Designing a minibinder against acetoin utilization protein AcuB

The target is AcuB from Gammaproteobacteria: MIVANIMTKKVHTVAPEEKLSELRAIFSQVNYRHLLVEENDKLIGVVSDRDVLAHLSPFIDTGSERASDRSLLELRVREIMSNKLVTIDSGTLIDSASILLLENHISCLPVVDAEMAIEGVISWKDILQYHVYGVDTTLQGSPF

The starting binder is: HSSDDSSFYYSIYSEEYEIIAKKILTALRLIRKARRKGDEEAVRKLREILKALIIGLILFEDQQ

Modelled complex:
């Protein structure tokens, strides 16, 4: 079976010039933990909710907040995203995608065409659903 | 162990992760071997093990 049959096709993307405050707001409203970074219709990076949290002070929006804590919200996605991309095409075997996730110590794989245009994303949750239900049960609304 | 990565996209490394990951890799290899032999009972049993391992990995990731 190939990743095209099980991948999440509705992928939320952000621009590299968007701010961490915007990413924090997005992640507060959704269940998925990664955003793909897109510029000029091409994948250029990946950022996670953990990446956002790692760059923010625990004092933001508290009585102990300082001006230096607030300035972290102005960081741009380009400054914190991963540029070291592991990508696959939609014809990749599911087992090959599983191996790539494990060998690269990553939690999702962007699925792109030859021009790096985003076609989807695959995670362990997609792979689990395949092993539990097969390909016919993948109509769930989660992007990851 | 590999070098640390500051991105959480690439920083899911620990002894616990490595143990689960090696078991998943082993299960995938054994499933491929069983399919080549036409051993459908072994494939079914190994897929149950693989599902349990993947659930464990998802739970580990969610705690990070």
């Amino acid at each position: 079976m190939i990743v095209a049959n099980i991948m999440t096709k509705k992928v939320h993307t952000v621009a590299p010039e968007e701010k961490l405050s915007e990413l924090r707001a997005i992640f507060s409203q959704v269940n998925y933990r990664h955003l793909l970074v897109e510029e000029n219709d091409k994948l250029i990076g990946v950022v996670s909710d953990r990446d956002v949290l790692a760059h923010l002070s625990p004092f933001i929006d508290t009585g102990s907040e300082r001006a230096s804590d607030r300035s972290l919200l102005e960081l741009r996605v380009r400054e914190i995203m991963s540029n070291k991309l592991v990508t696959i095409d939609s014809g990749t075997l599911i087992d090959s995608a599983s191996i790539l996730l494990l060998e690269n110590h990553i939690s999702c794989l962007p699925v792109v065409d030859a021009e790096m245009a985003i076609e989807g994303v695959i995670s362990w949750k997609d792979i689990l659903q395949y092993h539990v239900y097969g390909v016919d049960t993948t109509l769930q609304g989660s992007p990851f | 162990h590999s070098s640390d990565d500051s991105s959480f996209y690439y920083s899911i490394y620990s002894e616990e992760y490595e143990i689960i990951a090696k078991k998943i890799l082993t299960a995938l290899r054994l499933i491929r071997k069983a399919r080549r032999k036409g051993d459908e009972e072994a494939v079914r049993k190994l897929r149950e093990i693989l599902k349990a391992l993947i659930i464990g990995l998802i739970l580990f990731e969610d705690q990070q």

All structures and binding effects here are computed predictions, not experimental measurements.

The first step changes the binder's I to V at position 24 and E to A at position 61, and predicted affinity is much lower. In the parent, I24 in the first helix rests against target L102, and the backbone of E61 in the second helix hydrogen-bonds to target R33. The variant cannot be placed reliably, so its contacts offer no explanation.

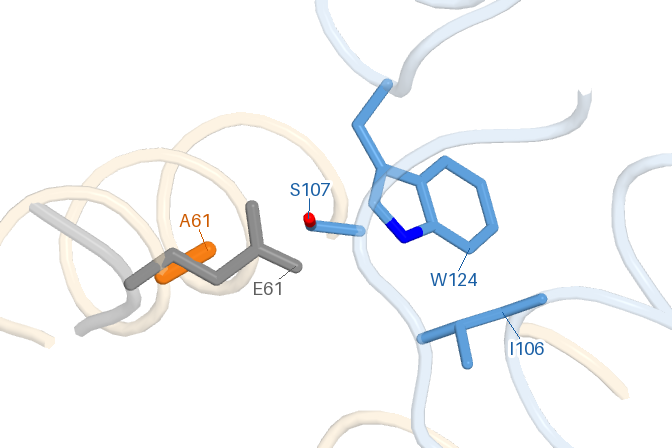
E to A at position 61, with the old side chain gray, the new one orange, and target I106, S107 and W124 blue. Dashes in these pictures mark polar contacts in a single prediction; the text follows the consensus of the predictions, so the two can differ.

With F to A at position 8 and L to F at position 57, computed binding goes down. In the binder's N-terminal loop, alanine still meets target R50 and D51 but loses A54, while position 57 stays against target W124. New hydrogen bonds and a salt bridge also appear, so the contacts do not readily explain the decline.

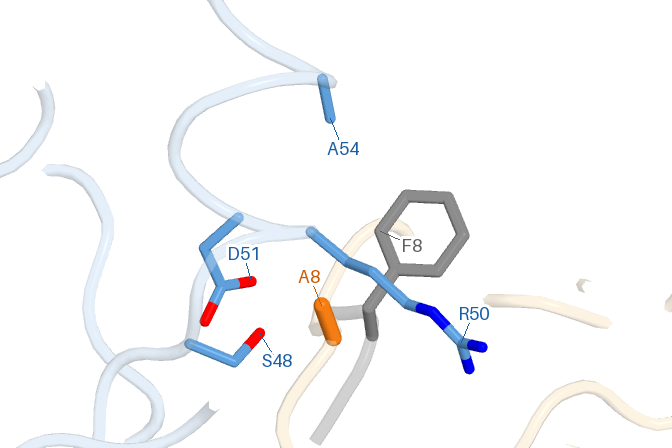
F to A at position 8, near target S48, R50, D51 and A54.

Substituting S to V at position 7, F to V at position 8 and Y to F at position 10 is predicted to be deleterious. Neither valine holds a lasting contact. F10, lacking tyrosine's hydroxyl, gives up hydrogen bonds to the target backbone at K84 and V86 and moves to target H34 and V46, suggesting a rearranged loop.

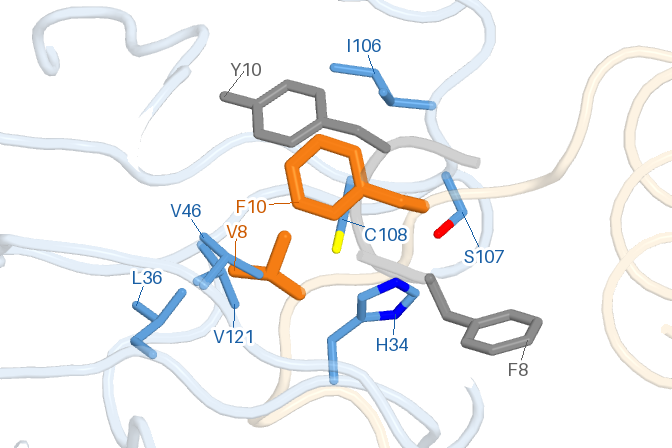
Y to F at position 10 and F to V at position 8, parent overlaid on the new pose, near target H34, V46 and I106.

Next come Y to I at position 13 and R to T at position 47, and this variant is expected to be a stronger binder. Isoleucine keeps the contact with target H105, while the short threonine loses arginine's hydrogen bond to target H131. Binder S11 gains a backbone hydrogen bond with H105, so the loop may sit better. Both substitutions enter the parent.

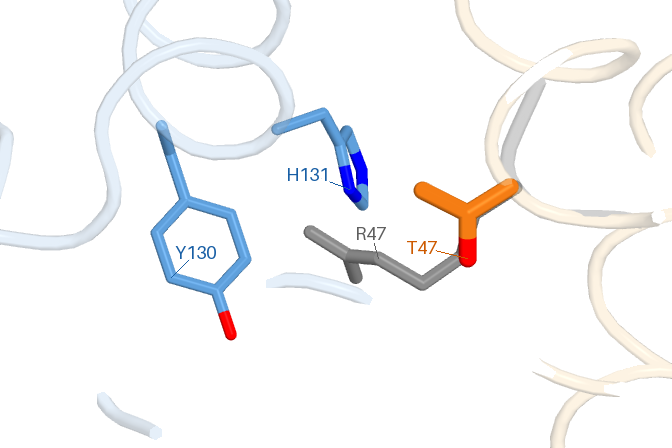
R to T at position 47, beside target Y130 and H131.

Y to F at position 9 with E to L at position 18 sends computed binding sharply down. The parent's Y9 lies among target V46, S82, I106 and C108 and hydrogen-bonds to the C108 backbone, while its E18 bonds to target H105. Neither new side chain can make such bonds, but without a reliable model of the complex the cause remains uncertain.

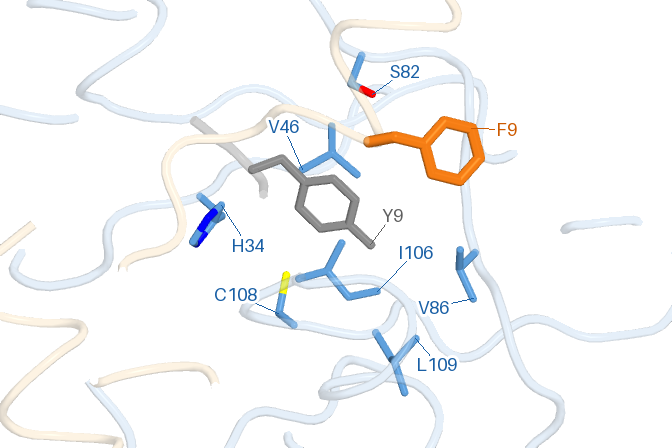
Y to F at position 9, overlaid on the parent's pose, near target V46, I106 and C108.

The next step combines L to F at position 25, I to L at position 58 and Q to N at position 63, and predicted affinity is far lower. F25 keeps target I99 and L102 and adds E103, but L58 no longer reaches target L128, and N63 loses a faint contact with target R50. Binder S11 also loses its backbone bond. Leucine matches isoleucine in size, so branching may matter at position 58.

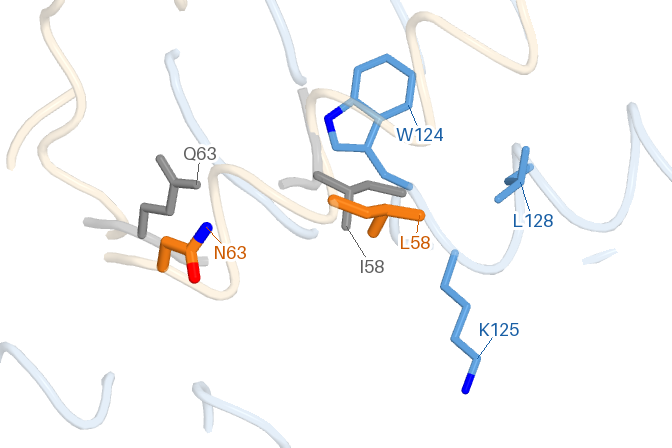
I to L at position 58 and Q to N at position 63, with target W124, K125 and L128.

A variant carrying S to D at position 7, F to M at position 8 and I to L at position 54 is expected to be a weaker binder. L54 adds target I127 to W124 and L128, but both loop residues disengage. The aspartate may be repelled by nearby target D51.

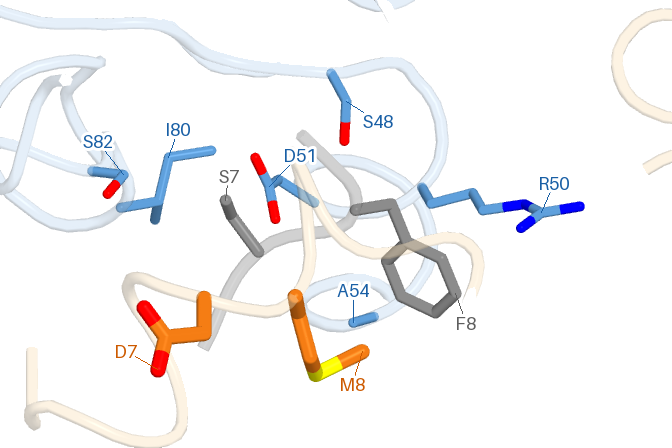
F to M at position 8 and S to D at position 7, near target R50, D51 and S82.

Together, F to V at position 8, E to L at position 61 and Q to V at position 64 are predicted to be neutral. V8 trades target R50 and D51 for I106, which binder Y10 leaves. L61 and V64 bond to target R33 and R50 through their backbones, which requires no polar side chain. The parent is kept.

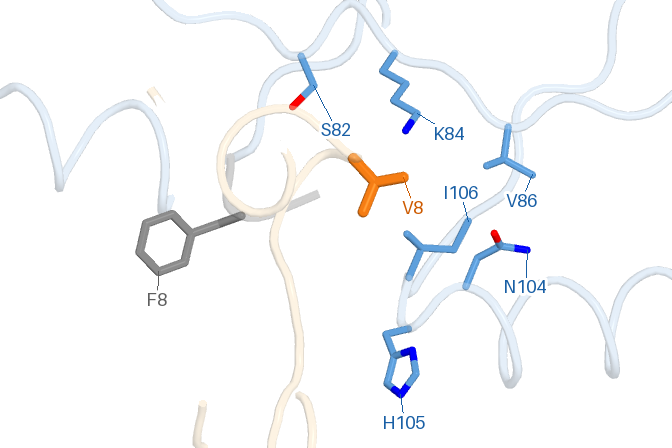
F to V at position 8, parent overlaid on the new pose, near target K84, H105 and I106.

With Y to F at position 9, S to V at position 11 and E to I at position 61, computed binding goes up. F9 loses the bond to target C108 but still fits against V46, I106 and C108. V11 retains the backbone bond with target H105 and adds packing against H105, I106 and S107; valine's preference for extended backbones may suit this pairing. I61 settles on target S107, which glutamate only grazed. All three carry forward, showing that F9 is tolerated in this company despite its earlier result.

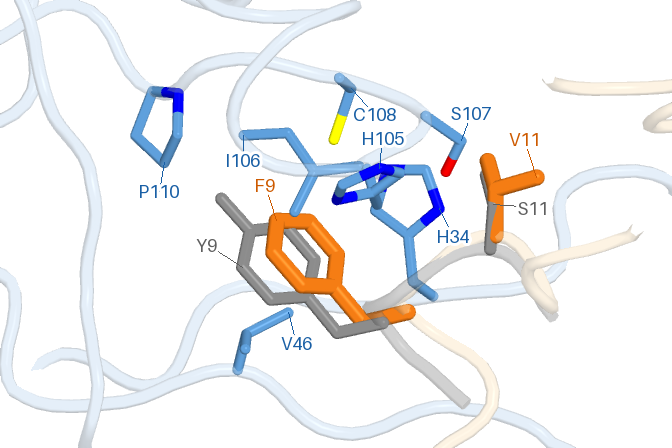
Y to F at position 9 and S to V at position 11, with target V46, H105, I106, S107 and C108.

K to R at position 51, D to A at position 62 and Q to T at position 64 are predicted to be strongly deleterious as a set. R51 gains a hydrogen bond to the backbone of target H131, and T64's backbone gains one to target R50. However, A62 and binder I58 both lose touch with target K125. Removing a negative charge beside that lysine may outweigh the added bonds.

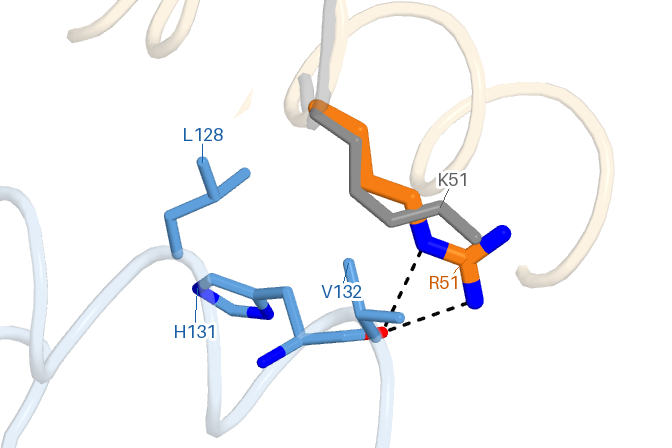
K to R at position 51, beside target L128, H131 and V132.

After S to G at position 7 and I to A at position 24, predicted affinity is much lower. Position 7 has no stable contact either way, and A24 still meets target L102, but the binder shifts and its V11 loses the backbone bond with target H105. A smaller support on L102, a more flexible loop, or both could be responsible.

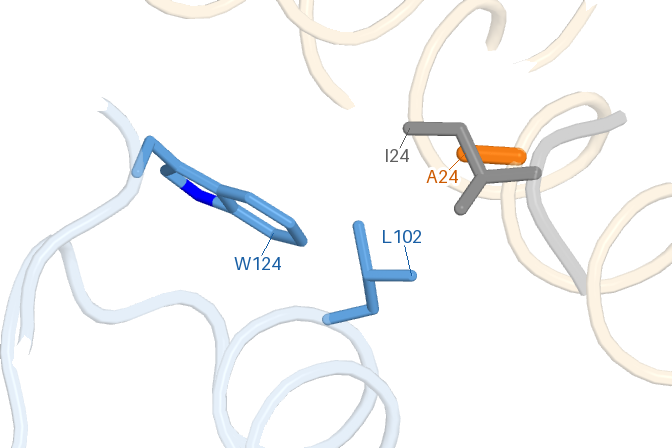
I to A at position 24, with target L102 and W124.

The following step makes F to Y at position 8, Y to V at position 10 and A to L at position 21, and computed binding drops steeply. In the parent, F8 leans on target R50, Y10 engages target K84 and I106, and A21 brushes target L102. No dependable arrangement emerges for the variant, leaving the cause open.

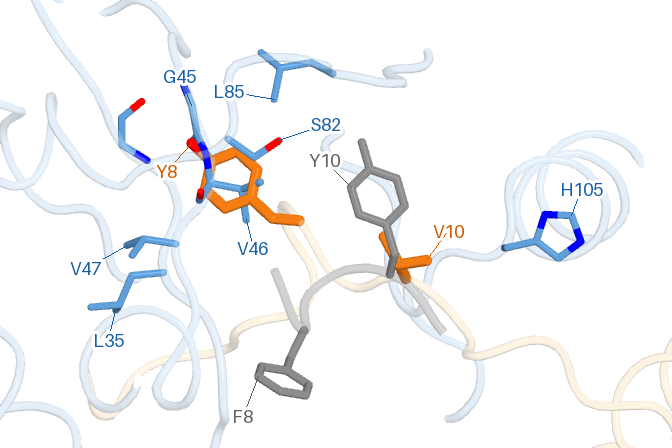
F to Y at position 8 and Y to V at position 10, overlaid on the parent's pose, near target V46, S82 and H105.

L to F at position 50 with D to W at position 62 is expected to give a far weaker binder. F50 stays on target H131, while W62 merely skims target R33. Binder I58 again loses target K125 as the aspartate is replaced, hinting that D62 helps seat this end of the helix.

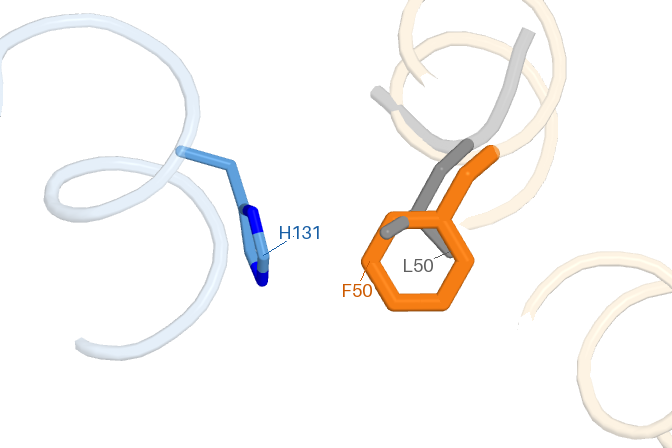
L to F at position 50, beside target H131.

For F to P at position 9, I to V at position 58 and Q to I at position 64, predicted affinity is far lower. The binder shifts, and P9 lies against target R50 instead of V46, I106 and C108. Proline lacks both an aromatic ring and a backbone NH, which plausibly explains that move and the lost pairing with target S107. V58, like leucine earlier, fails to reach target L128.

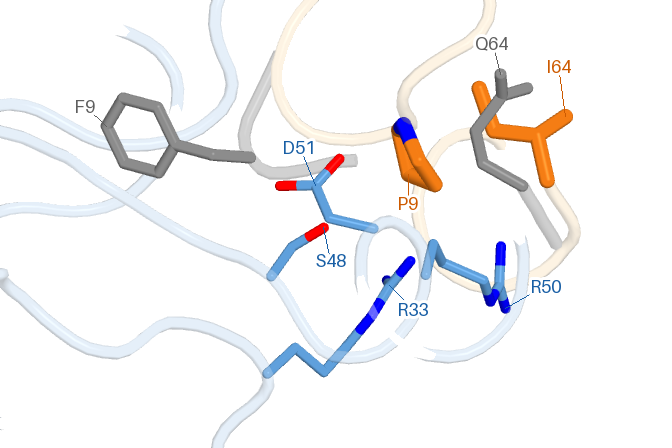
F to P at position 9 and Q to I at position 64, parent overlaid on the new pose, with target R33, S48, R50 and D51.

Combining F to G at position 8, A to R at position 21 and K to A at position 51 is predicted to be beneficial. G8 leaves target R50 and makes a backbone hydrogen bond to target H34, while binder F9 gains target L36 and P110; glycine's flexibility may let the ring sink deeper. The long R21 reaches target L102 and H105 and bonds to the L102 backbone. A51 surrenders most of lysine's packing, apparently an affordable loss. This variant becomes the parent.

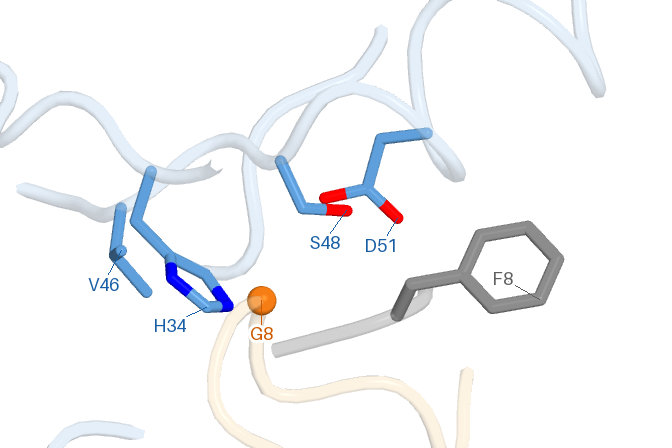
F to G at position 8, parent overlaid on the new pose, near target H34, V46, S48 and D51.

With V to S at position 11, R to K at position 35 and D to E at position 62, computed binding goes down sharply. S11 disengages, and binder G8 and F9 lose backbone bonds with target H34 and S107. K35 loses arginine's salt bridge to target D95, whereas E62 preserves the bridge to target K125. The contacts thus point toward positions 11 and 35, without separating them.

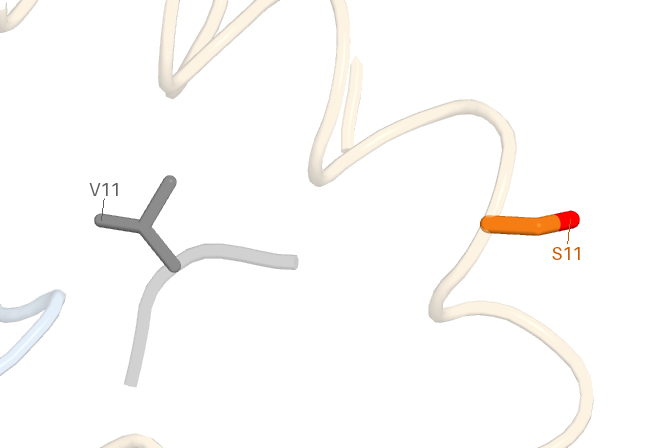
V to S at position 11, parent overlaid on the new pose, with no target residue near enough to draw.

The best design is expected to be a much stronger binder than the start. It carries the new residues G8, F9, V11, I13, R21, T47, A51 and I61: HSSDDSSGFYVIISEEYEIIRKKILTALRLIRKARRKGDEEAVRKLTEILAALIIGLILFIDQQ

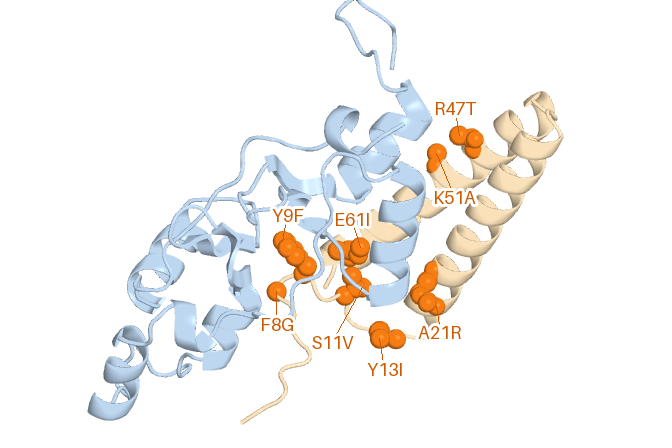
The final complex, with the target pale blue, the binder pale orange, and side chains that differ from the start as orange spheres.

Because substitutions always come in groups, preferences at single positions are inferences. The predictions favor a binder loop that pairs its backbone with target H105 and S107, with an aromatic ring at position 9 among target L36, V46, I106, C108 and P110. Branched hydrophobic residues at positions 11 and 13 support it, and glycine suits position 8 in this setting.

In the binder's first helix, they favor R21, I24 and L25 around target L102, and R35 opposite target D95. In the second, they favor hydrophobic residues at positions 54, 55, 57 and 58 over target W124 and L128, with I61 on target S107 and D62 beside target K125. The substitutions to avoid, each seen only alongside large predicted losses, are proline at position 9, a return to serine at 11, smaller residues at 24, leucine or valine at 58, and loss of the negative charge at 62.